Our target is the addiction module toxin RelE from the Parcubacteria group, or possibly one domain of it: MRKIFPTGTFCRDVKRIVRRKRDISALYEIIEYLRIGKDIRLTSRPHKLQGKYEGCWECHIESDWILVWEYEDGGIVLARTGSHADLFE

We start from this 93-residue minibinder: MEITRLDIVPEYEDEEIEPSEDEDRIDSELVFRVSLADGRSALVSAEDEGDDVFAVFAFSDADGNFLPGEVRSGRLTRRELRQFRRLYREARR

A model of the two together, with the target as the first chain:
């Protein structure tokens, strides 16, 4: 079981998603899986990022909704969440 | 819920954010850390709509463990709004 460290940017990203009326329960289900070490490969297609978010991982919450995190000594840092456009444009 | 402390925090350690000049309007670009009377804390992102404030609270327990199932989103109650505005003004000084 790992500690989870949300960032301020992640918190603002969540606010944007809630304001767009998306159901954040799907996001928090995946975060819980990361916390307890449950395998998400078949449901969320996690993979490592390159470029801007080198060293981070991403997975898919829903079709246009991704979660970006980084493994750190002592846990997981939640970096960003939202659409590809929100995070990379 | 009873908020006892509010701090304006940088999103990343290497980022500096200057609050707006309007002390009465919560700046939506800021992120806050609040302490609660029950010993929990939260990271908070807020949108000040004038009459109301919409906020997301990402709670952590007293040991600093993030509680994903206890995220709160929605409009602050009148009491919470008064607390938040007072503490925000104090943090701006």
């Amino acid at each position: 079981m790992r500690k989870i460290f949300p960032t301020g940017t992640f918190c603002r990203d969540v606010k944007r998603i809630v304001r767009r009326k998306r159901d954040i329960s799907a996001l928090y289900e995946i975060i819980e899986y990361l916390r307890i070490g449950k395998d998400i490969r078949l449901t969320s297609r996690p993979h490592k990022l390159q470029g801007k978010y080198e060293g981070c991982w991403e997975c898919h919450i829903e079709s246009d909704w991704i979660l970006v995190w980084e493994y750190e000594d002592g846990g997981i840092v939640l970096a960003r969440t939202g659409s590809h456009a929100d995070l990379f444009e | 819920m009873e908020i006892t402390r509010l701090d304006i925090v940088p999103e990343y350690e290497d980022e500096e954010i200057e609050p707006s000049e309007d002390e009465d309007r919560i700046d939506s670009e800021l992120v806050f850390r609040v302490s609660l009377a029950d010993g929990r804390s939260a990271l908070v992102s807020a949108e000040d709509e004038g009459d109301d404030v919409f906020a997301v609270f990402a709670f952590s327990d007293a040991d600093g463990n993030f509680l994903p199932g206890e995220v709160r989103s929605g409009r602050l109650t009148r009491r919470e709004l008064r607390q938040f505005r007072r503490l925000y003004r104090e943090a701006r000084r």

The site centres on a target helix bearing G8, T9, C11, R12, K15, V18 and R19, with a strand carrying I4 and P6 and a second helix carrying Y28 nearby. It offers both nonpolar surface and positive charge, and the binder meets it with strands and loops. The structures and the changes in binding all come from computation, and none has been checked by measurement.

Each mutant is compared with the parent, meaning the best design so far, and every mutation is in the binder.

We begin in a loop with E49Y, which scores below the parent. The glutamate forms a salt bridge with the target's R19, whereas tyrosine offers it a hydrogen bond without the charge. Farther away, the binder's P68 loses touch with target residues Y28 and I31, so the cost may not be purely local.

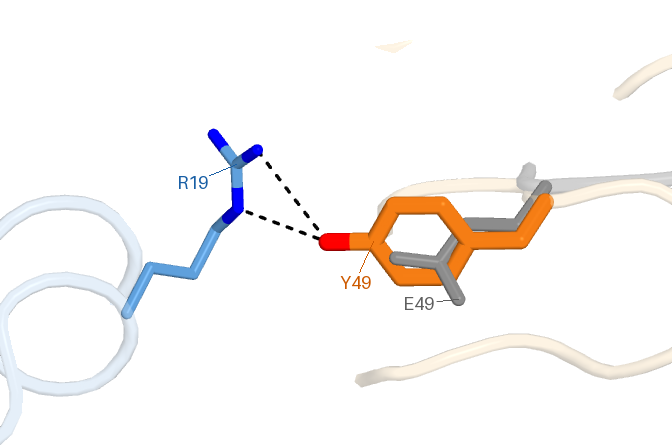
E49Y beside R19, with the old side chain in gray, the new one in orange and target residues in blue. The close-ups each come from a single predicted structure, whose polar contacts are dashed; a bond that most other predictions lack is treated as absent in the text.

V71T, in another loop, is predicted to strengthen binding. Valine rests against the target's Y28. Threonine has nearly the same shape and keeps that contact, but also hydrogen-bonds to Y28 and reaches the target's I24. A small, partly polar side chain plausibly suits a tyrosine, which has both a ring and a hydroxyl. This mutant becomes the parent.

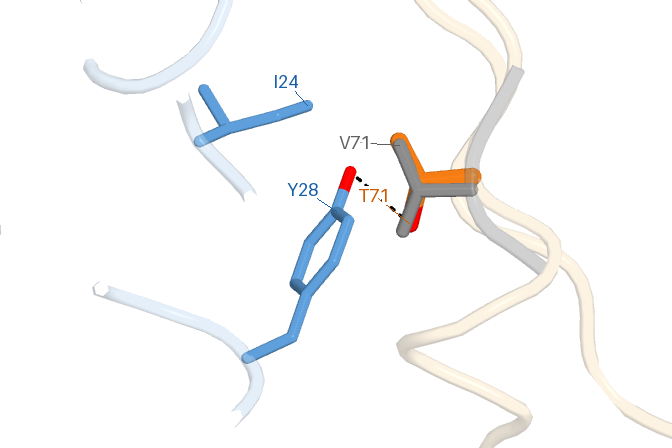
V71T with target residues I24 and Y28.

With E11Q, the score stays about level. This loop glutamate has a hydrogen bond to the target's T9 and a salt bridge to its R12, while glutamine merely grazes R12. Those interactions apparently add little overall, perhaps because water competes for them. We keep the glutamate.

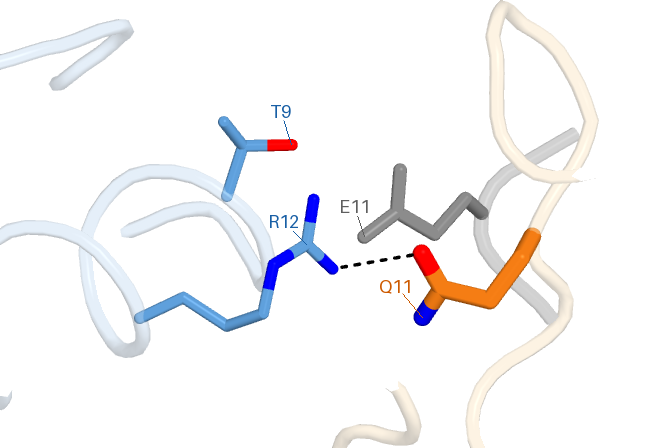
E11Q with target residues T9 and R12.

E49D also leaves predicted binding essentially unchanged, and is not kept. The shorter acid loses the bridge to the target's R19 and finds no lasting partner. Meanwhile the binder's E47 switches its salt bridge from target K15 to R19, which may compensate.

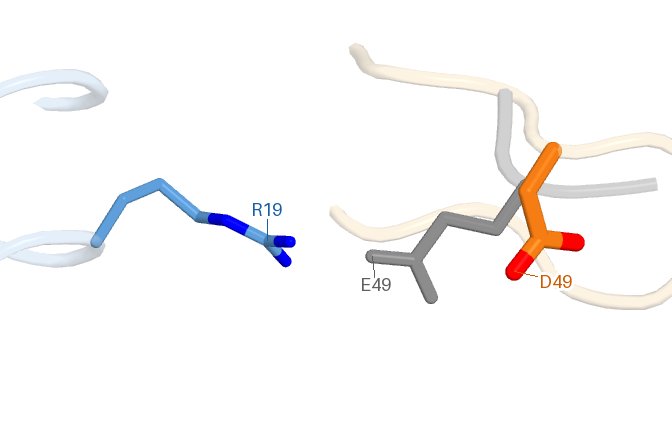
E49D near the target's R19.

Next is V44A, in the binder's third strand, and it scores below the parent. Both valine and alanine only brush the target's C11, so the contacts do not explain the drop. Valine favors strand structure and may help support the binder's own fold.

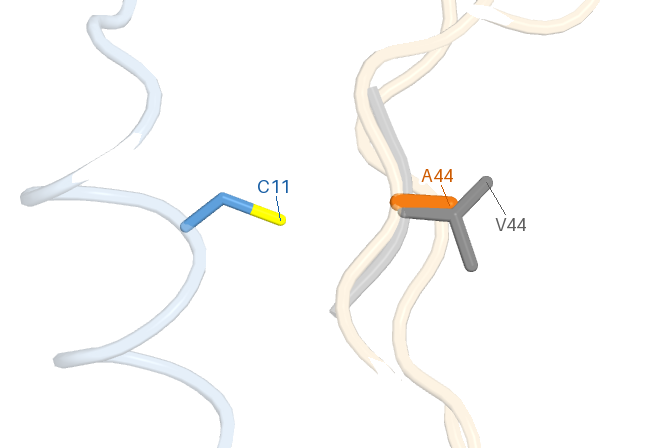
V44A near the target's C11.

One position earlier, L43M is predicted to weaken binding. In the parent, leucine lies against the target's P6, T7 and C11. Methionine holds only C11, and the binder's F66 also loses the target's L78. Both side chains are hydrophobic, which suggests that leucine's branched shape matters here.

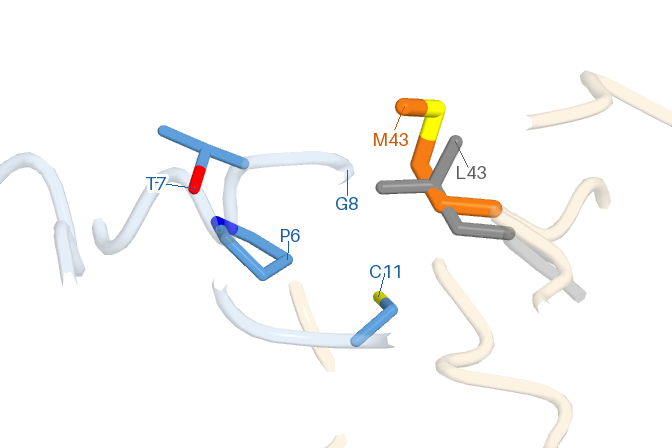
L43M with target residues P6, T7, G8 and C11.

The loop mutant V31L falls below the parent. Leucine touches the target's G8 and R12, just as valine does. Around it, though, binder S28 loses its backbone hydrogen bond to target K15, and binder L43 loses target C11. The longer side chain may nudge its neighbours out of place.

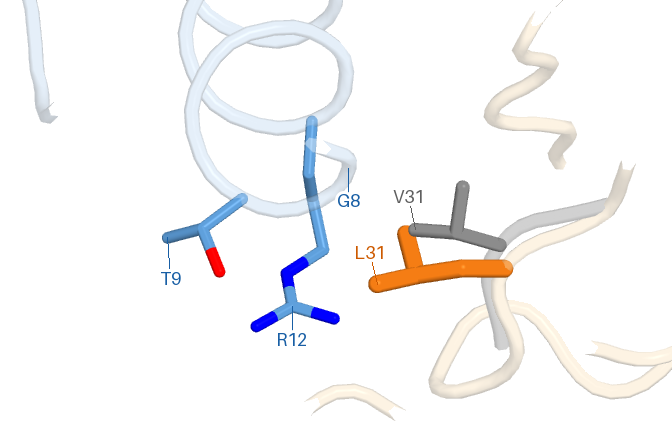
V31L with target residues G8, T9 and R12.

For A46D, in the third strand, the prediction is much weaker binding. The backbone hydrogen bond from this position to the target's K15 survives, but the binder settles differently, with its V31 leaving target G8 and its L43 leaving target P6. An acid looks attractive near so much positive charge, yet it seems to fit poorly in alanine's place.

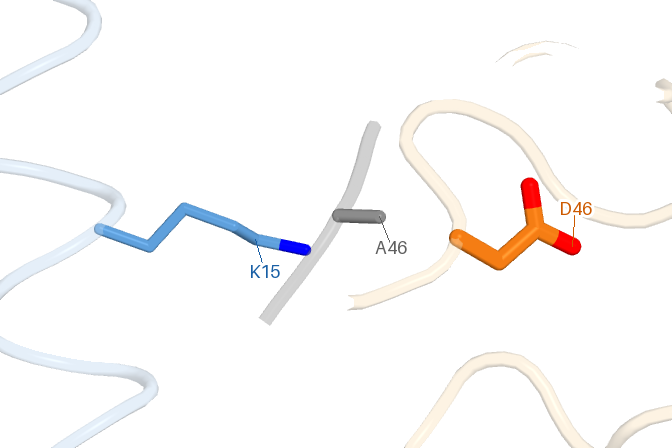
A46D beside the target's K15.

F54W, in the fourth strand, scores about the same as the parent. Either ring lies against the target's V18, K15 and R19, whose long side chains offer nonpolar surface below their charged tips. The larger ring gains no new partner, and binder S73 loses contact with V18. Phenylalanine stays.

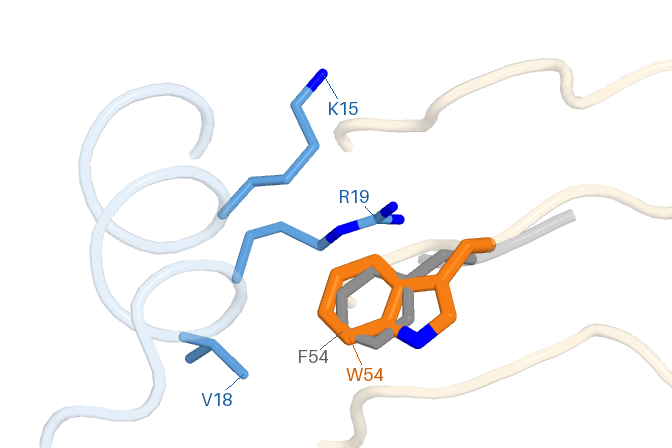
F54W with target residues K15, V18 and R19.

A46K scores far below the parent. Again the backbone bond to the target's K15 remains while the binder moves, and its L43 comes away from target P6 and T7. Since both charges fare badly, simple repulsion cannot be the whole story. More likely this position needs a small, uncharged side chain.

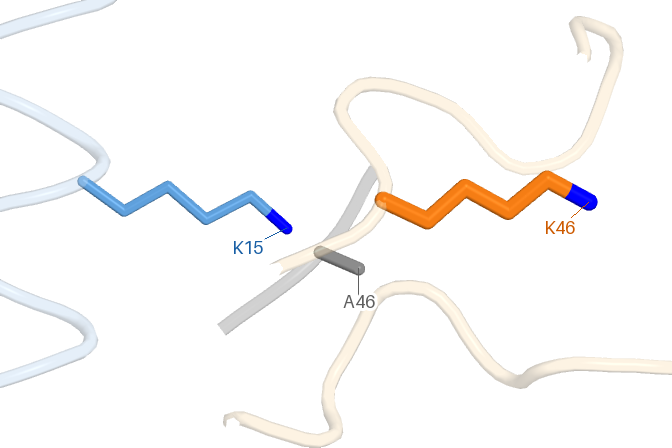
A46K beside the target's K15.

L43V is predicted to weaken binding substantially. Of leucine's target partners, valine keeps C11 and gives up P6 and T7. It is branched and hydrophobic, but probably too short to span this patch.

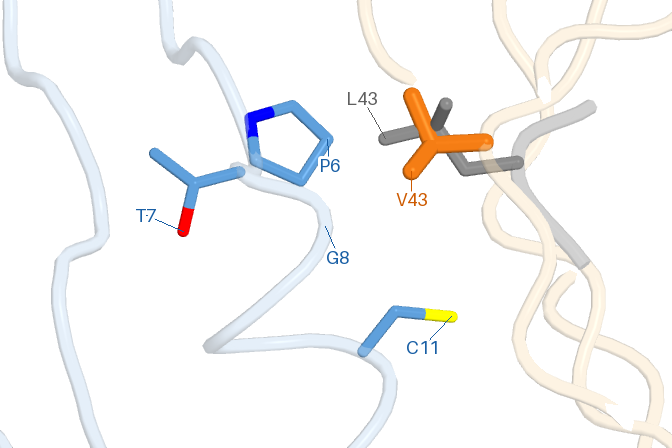
L43V with target residues P6, T7, G8 and C11.

At the same position, L43E scores well below the parent too. Glutamate only skims the target's P6, T7, G8 and C11, and none of them can balance its charge. Methionine, valine and glutamate all lose close contact with P6 and T7, suggesting that the patch calls for leucine's combination of reach, shape and hydrophobicity.

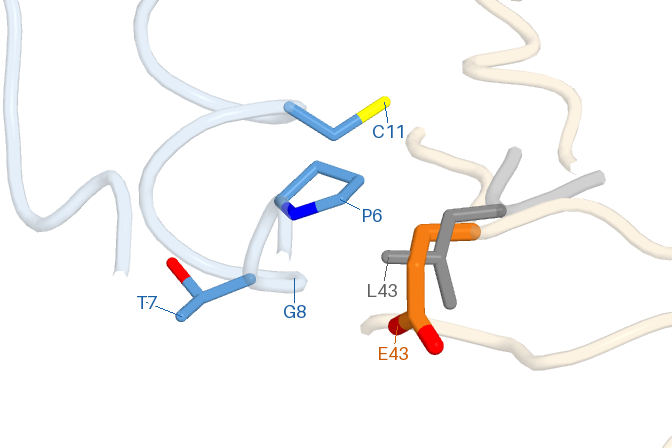
L43E with target residues P6, T7, G8 and C11.

With F66A comes a large predicted loss of binding. From its loop, the phenylalanine covers the target's I4, P6 and L78, while alanine reaches only I4. Removing the ring presumably leaves much of this hydrophobic surface uncovered.

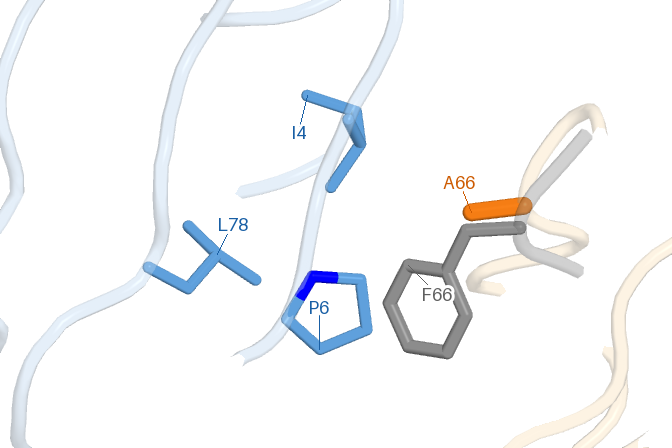
F66A with target residues I4, P6 and L78.

Further along that loop, G69M scores far below the parent. Glycine lightly touches the target's Y28, and methionine finds no stable contact at all. The binder repositions, and its S45 loses the target's C11 and R12. The loop may need glycine's backbone freedom, or may simply lack room for a long side chain.

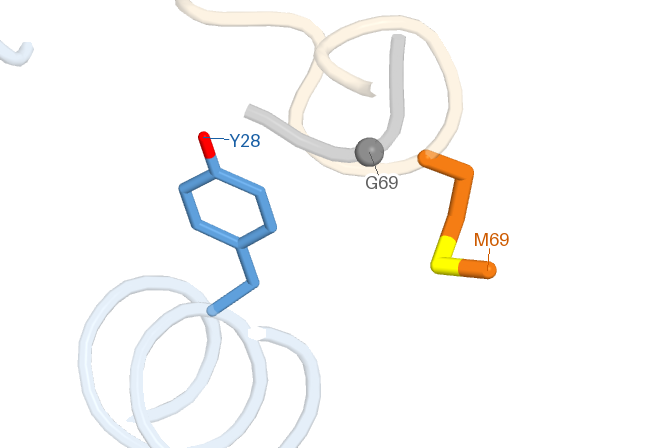
G69M near the target's Y28.

E49L makes no clear difference to the score, and we leave it aside. Leucine gives up the salt bridge and only brushes the target's R19. As aspartate is tolerated too, that bridge looks dispensable, and the earlier drop with tyrosine may have more to do with its bulky ring than with the missing charge.

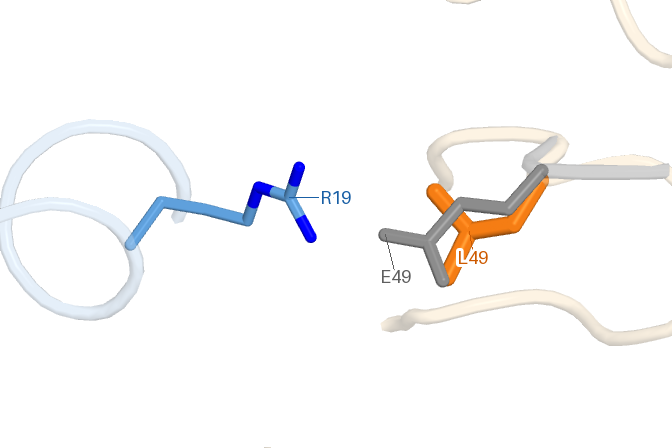
E49L near the target's R19.

Back in the third strand, S45T is predicted to weaken binding. Serine nestles among the target's C11, R12 and K15 and hydrogen-bonds to K15. Threonine keeps these neighbours but loses the bond, and binder F54 also loses contact with K15. In such close quarters, an extra methyl group may be enough to misalign the hydroxyl.

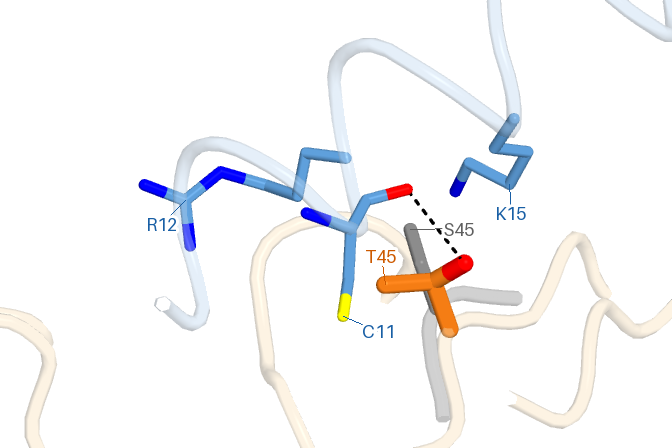
S45T with target residues C11, R12 and K15.

V31I scores on a par with the parent, so valine remains. Isoleucine keeps the contacts with the target's G8 and R12 and, unlike leucine, spares the backbone bond between binder S28 and target K15. Valine and isoleucine both branch next to the backbone, which may be the shape this position prefers.

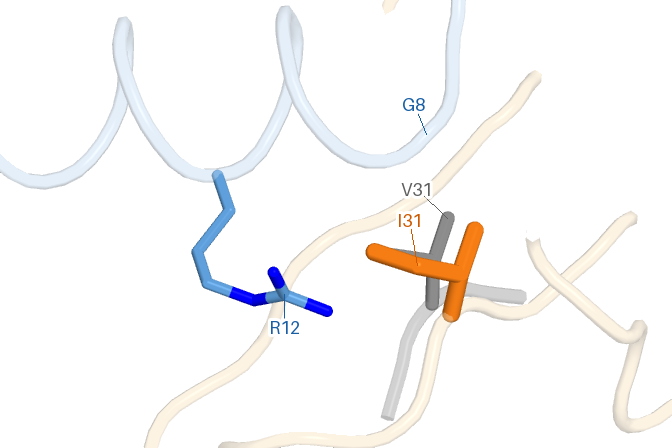
V31I with target residues G8 and R12.

S45M drops far below the parent. The complex cannot be modelled with confidence, so we have no reliable new contacts to examine. Methionine lacks the hydroxyl that bonds to the target's K15 and is much larger than serine. Together with the threonine result, this suggests very little spare room against the helix.

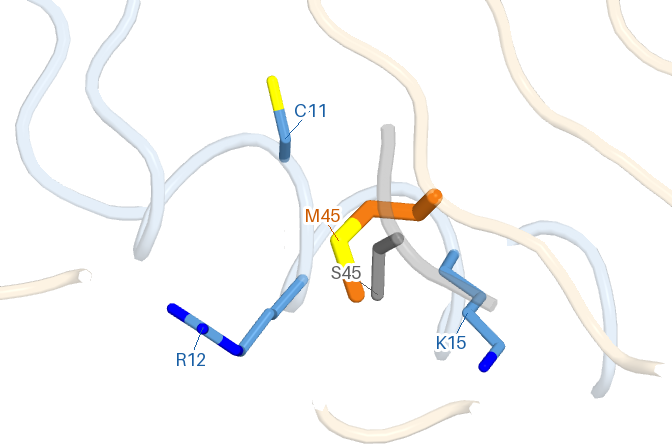
S45M with target residues C11, R12 and K15.

A58L, in the fourth strand, is predicted to strengthen binding greatly. Alanine scarcely reaches the target's C11, whereas leucine sits against both C11 and the target's F10. The likely reason is that it fills a hydrophobic space that alanine leaves open. This mutation is kept.

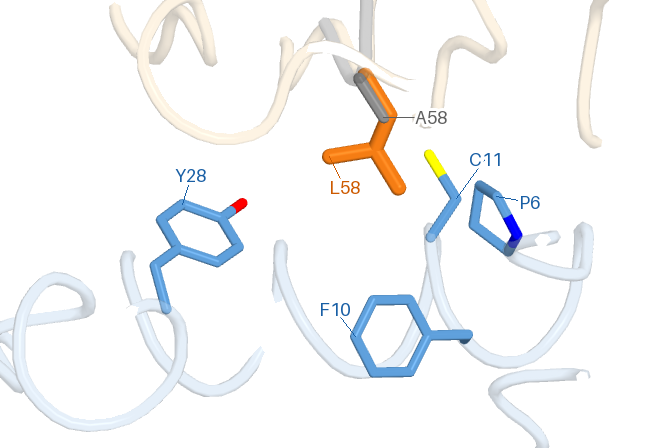
A58L with target residues P6, F10, C11 and Y28.

The best design overall is therefore A58L/V71T, which scores far above the starting binder and has a confidently predicted interface. Its sequence is: MEITRLDIVPEYEDEEIEPSEDEDRIDSELVFRVSLADGRSALVSAEDEGDDVFAVFLFSDADGNFLPGETRSGRLTRRELRQFRRLYREARR

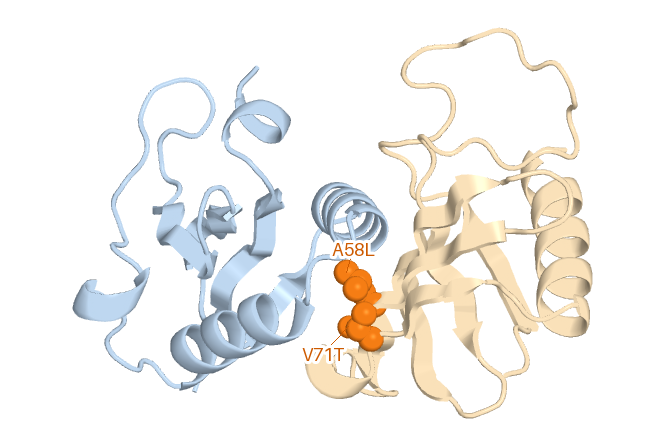
The final complex, with the target in pale blue, the binder in pale orange and the side chains changed from the start as orange spheres.

So what does this target want from a binder? The predictions favor well-fitted hydrophobic side chains: leucine at binder position 43 against the target's P6, T7 and C11, leucine at 58 against its F10 and C11, and phenylalanine at 66 over its I4 and P6. Threonine at 71 adds a hydrogen bond to the target's Y28 while keeping nonpolar contact. Valine or isoleucine serves at 31, and phenylalanine or tryptophan at 54.

Elsewhere the predictions favor staying small, with serine at 45 to bond to the target's K15, alanine at 46 and glycine at 69. Valine is preferred to alanine at 44, despite making little direct contact. The salt bridges from binder positions 11 and 49 appear individually dispensable, although tyrosine at 49 is disfavored. The changes to avoid most are charge at 43 or 46, a long side chain at 45 or 69, and a shorter one at 43 or 66.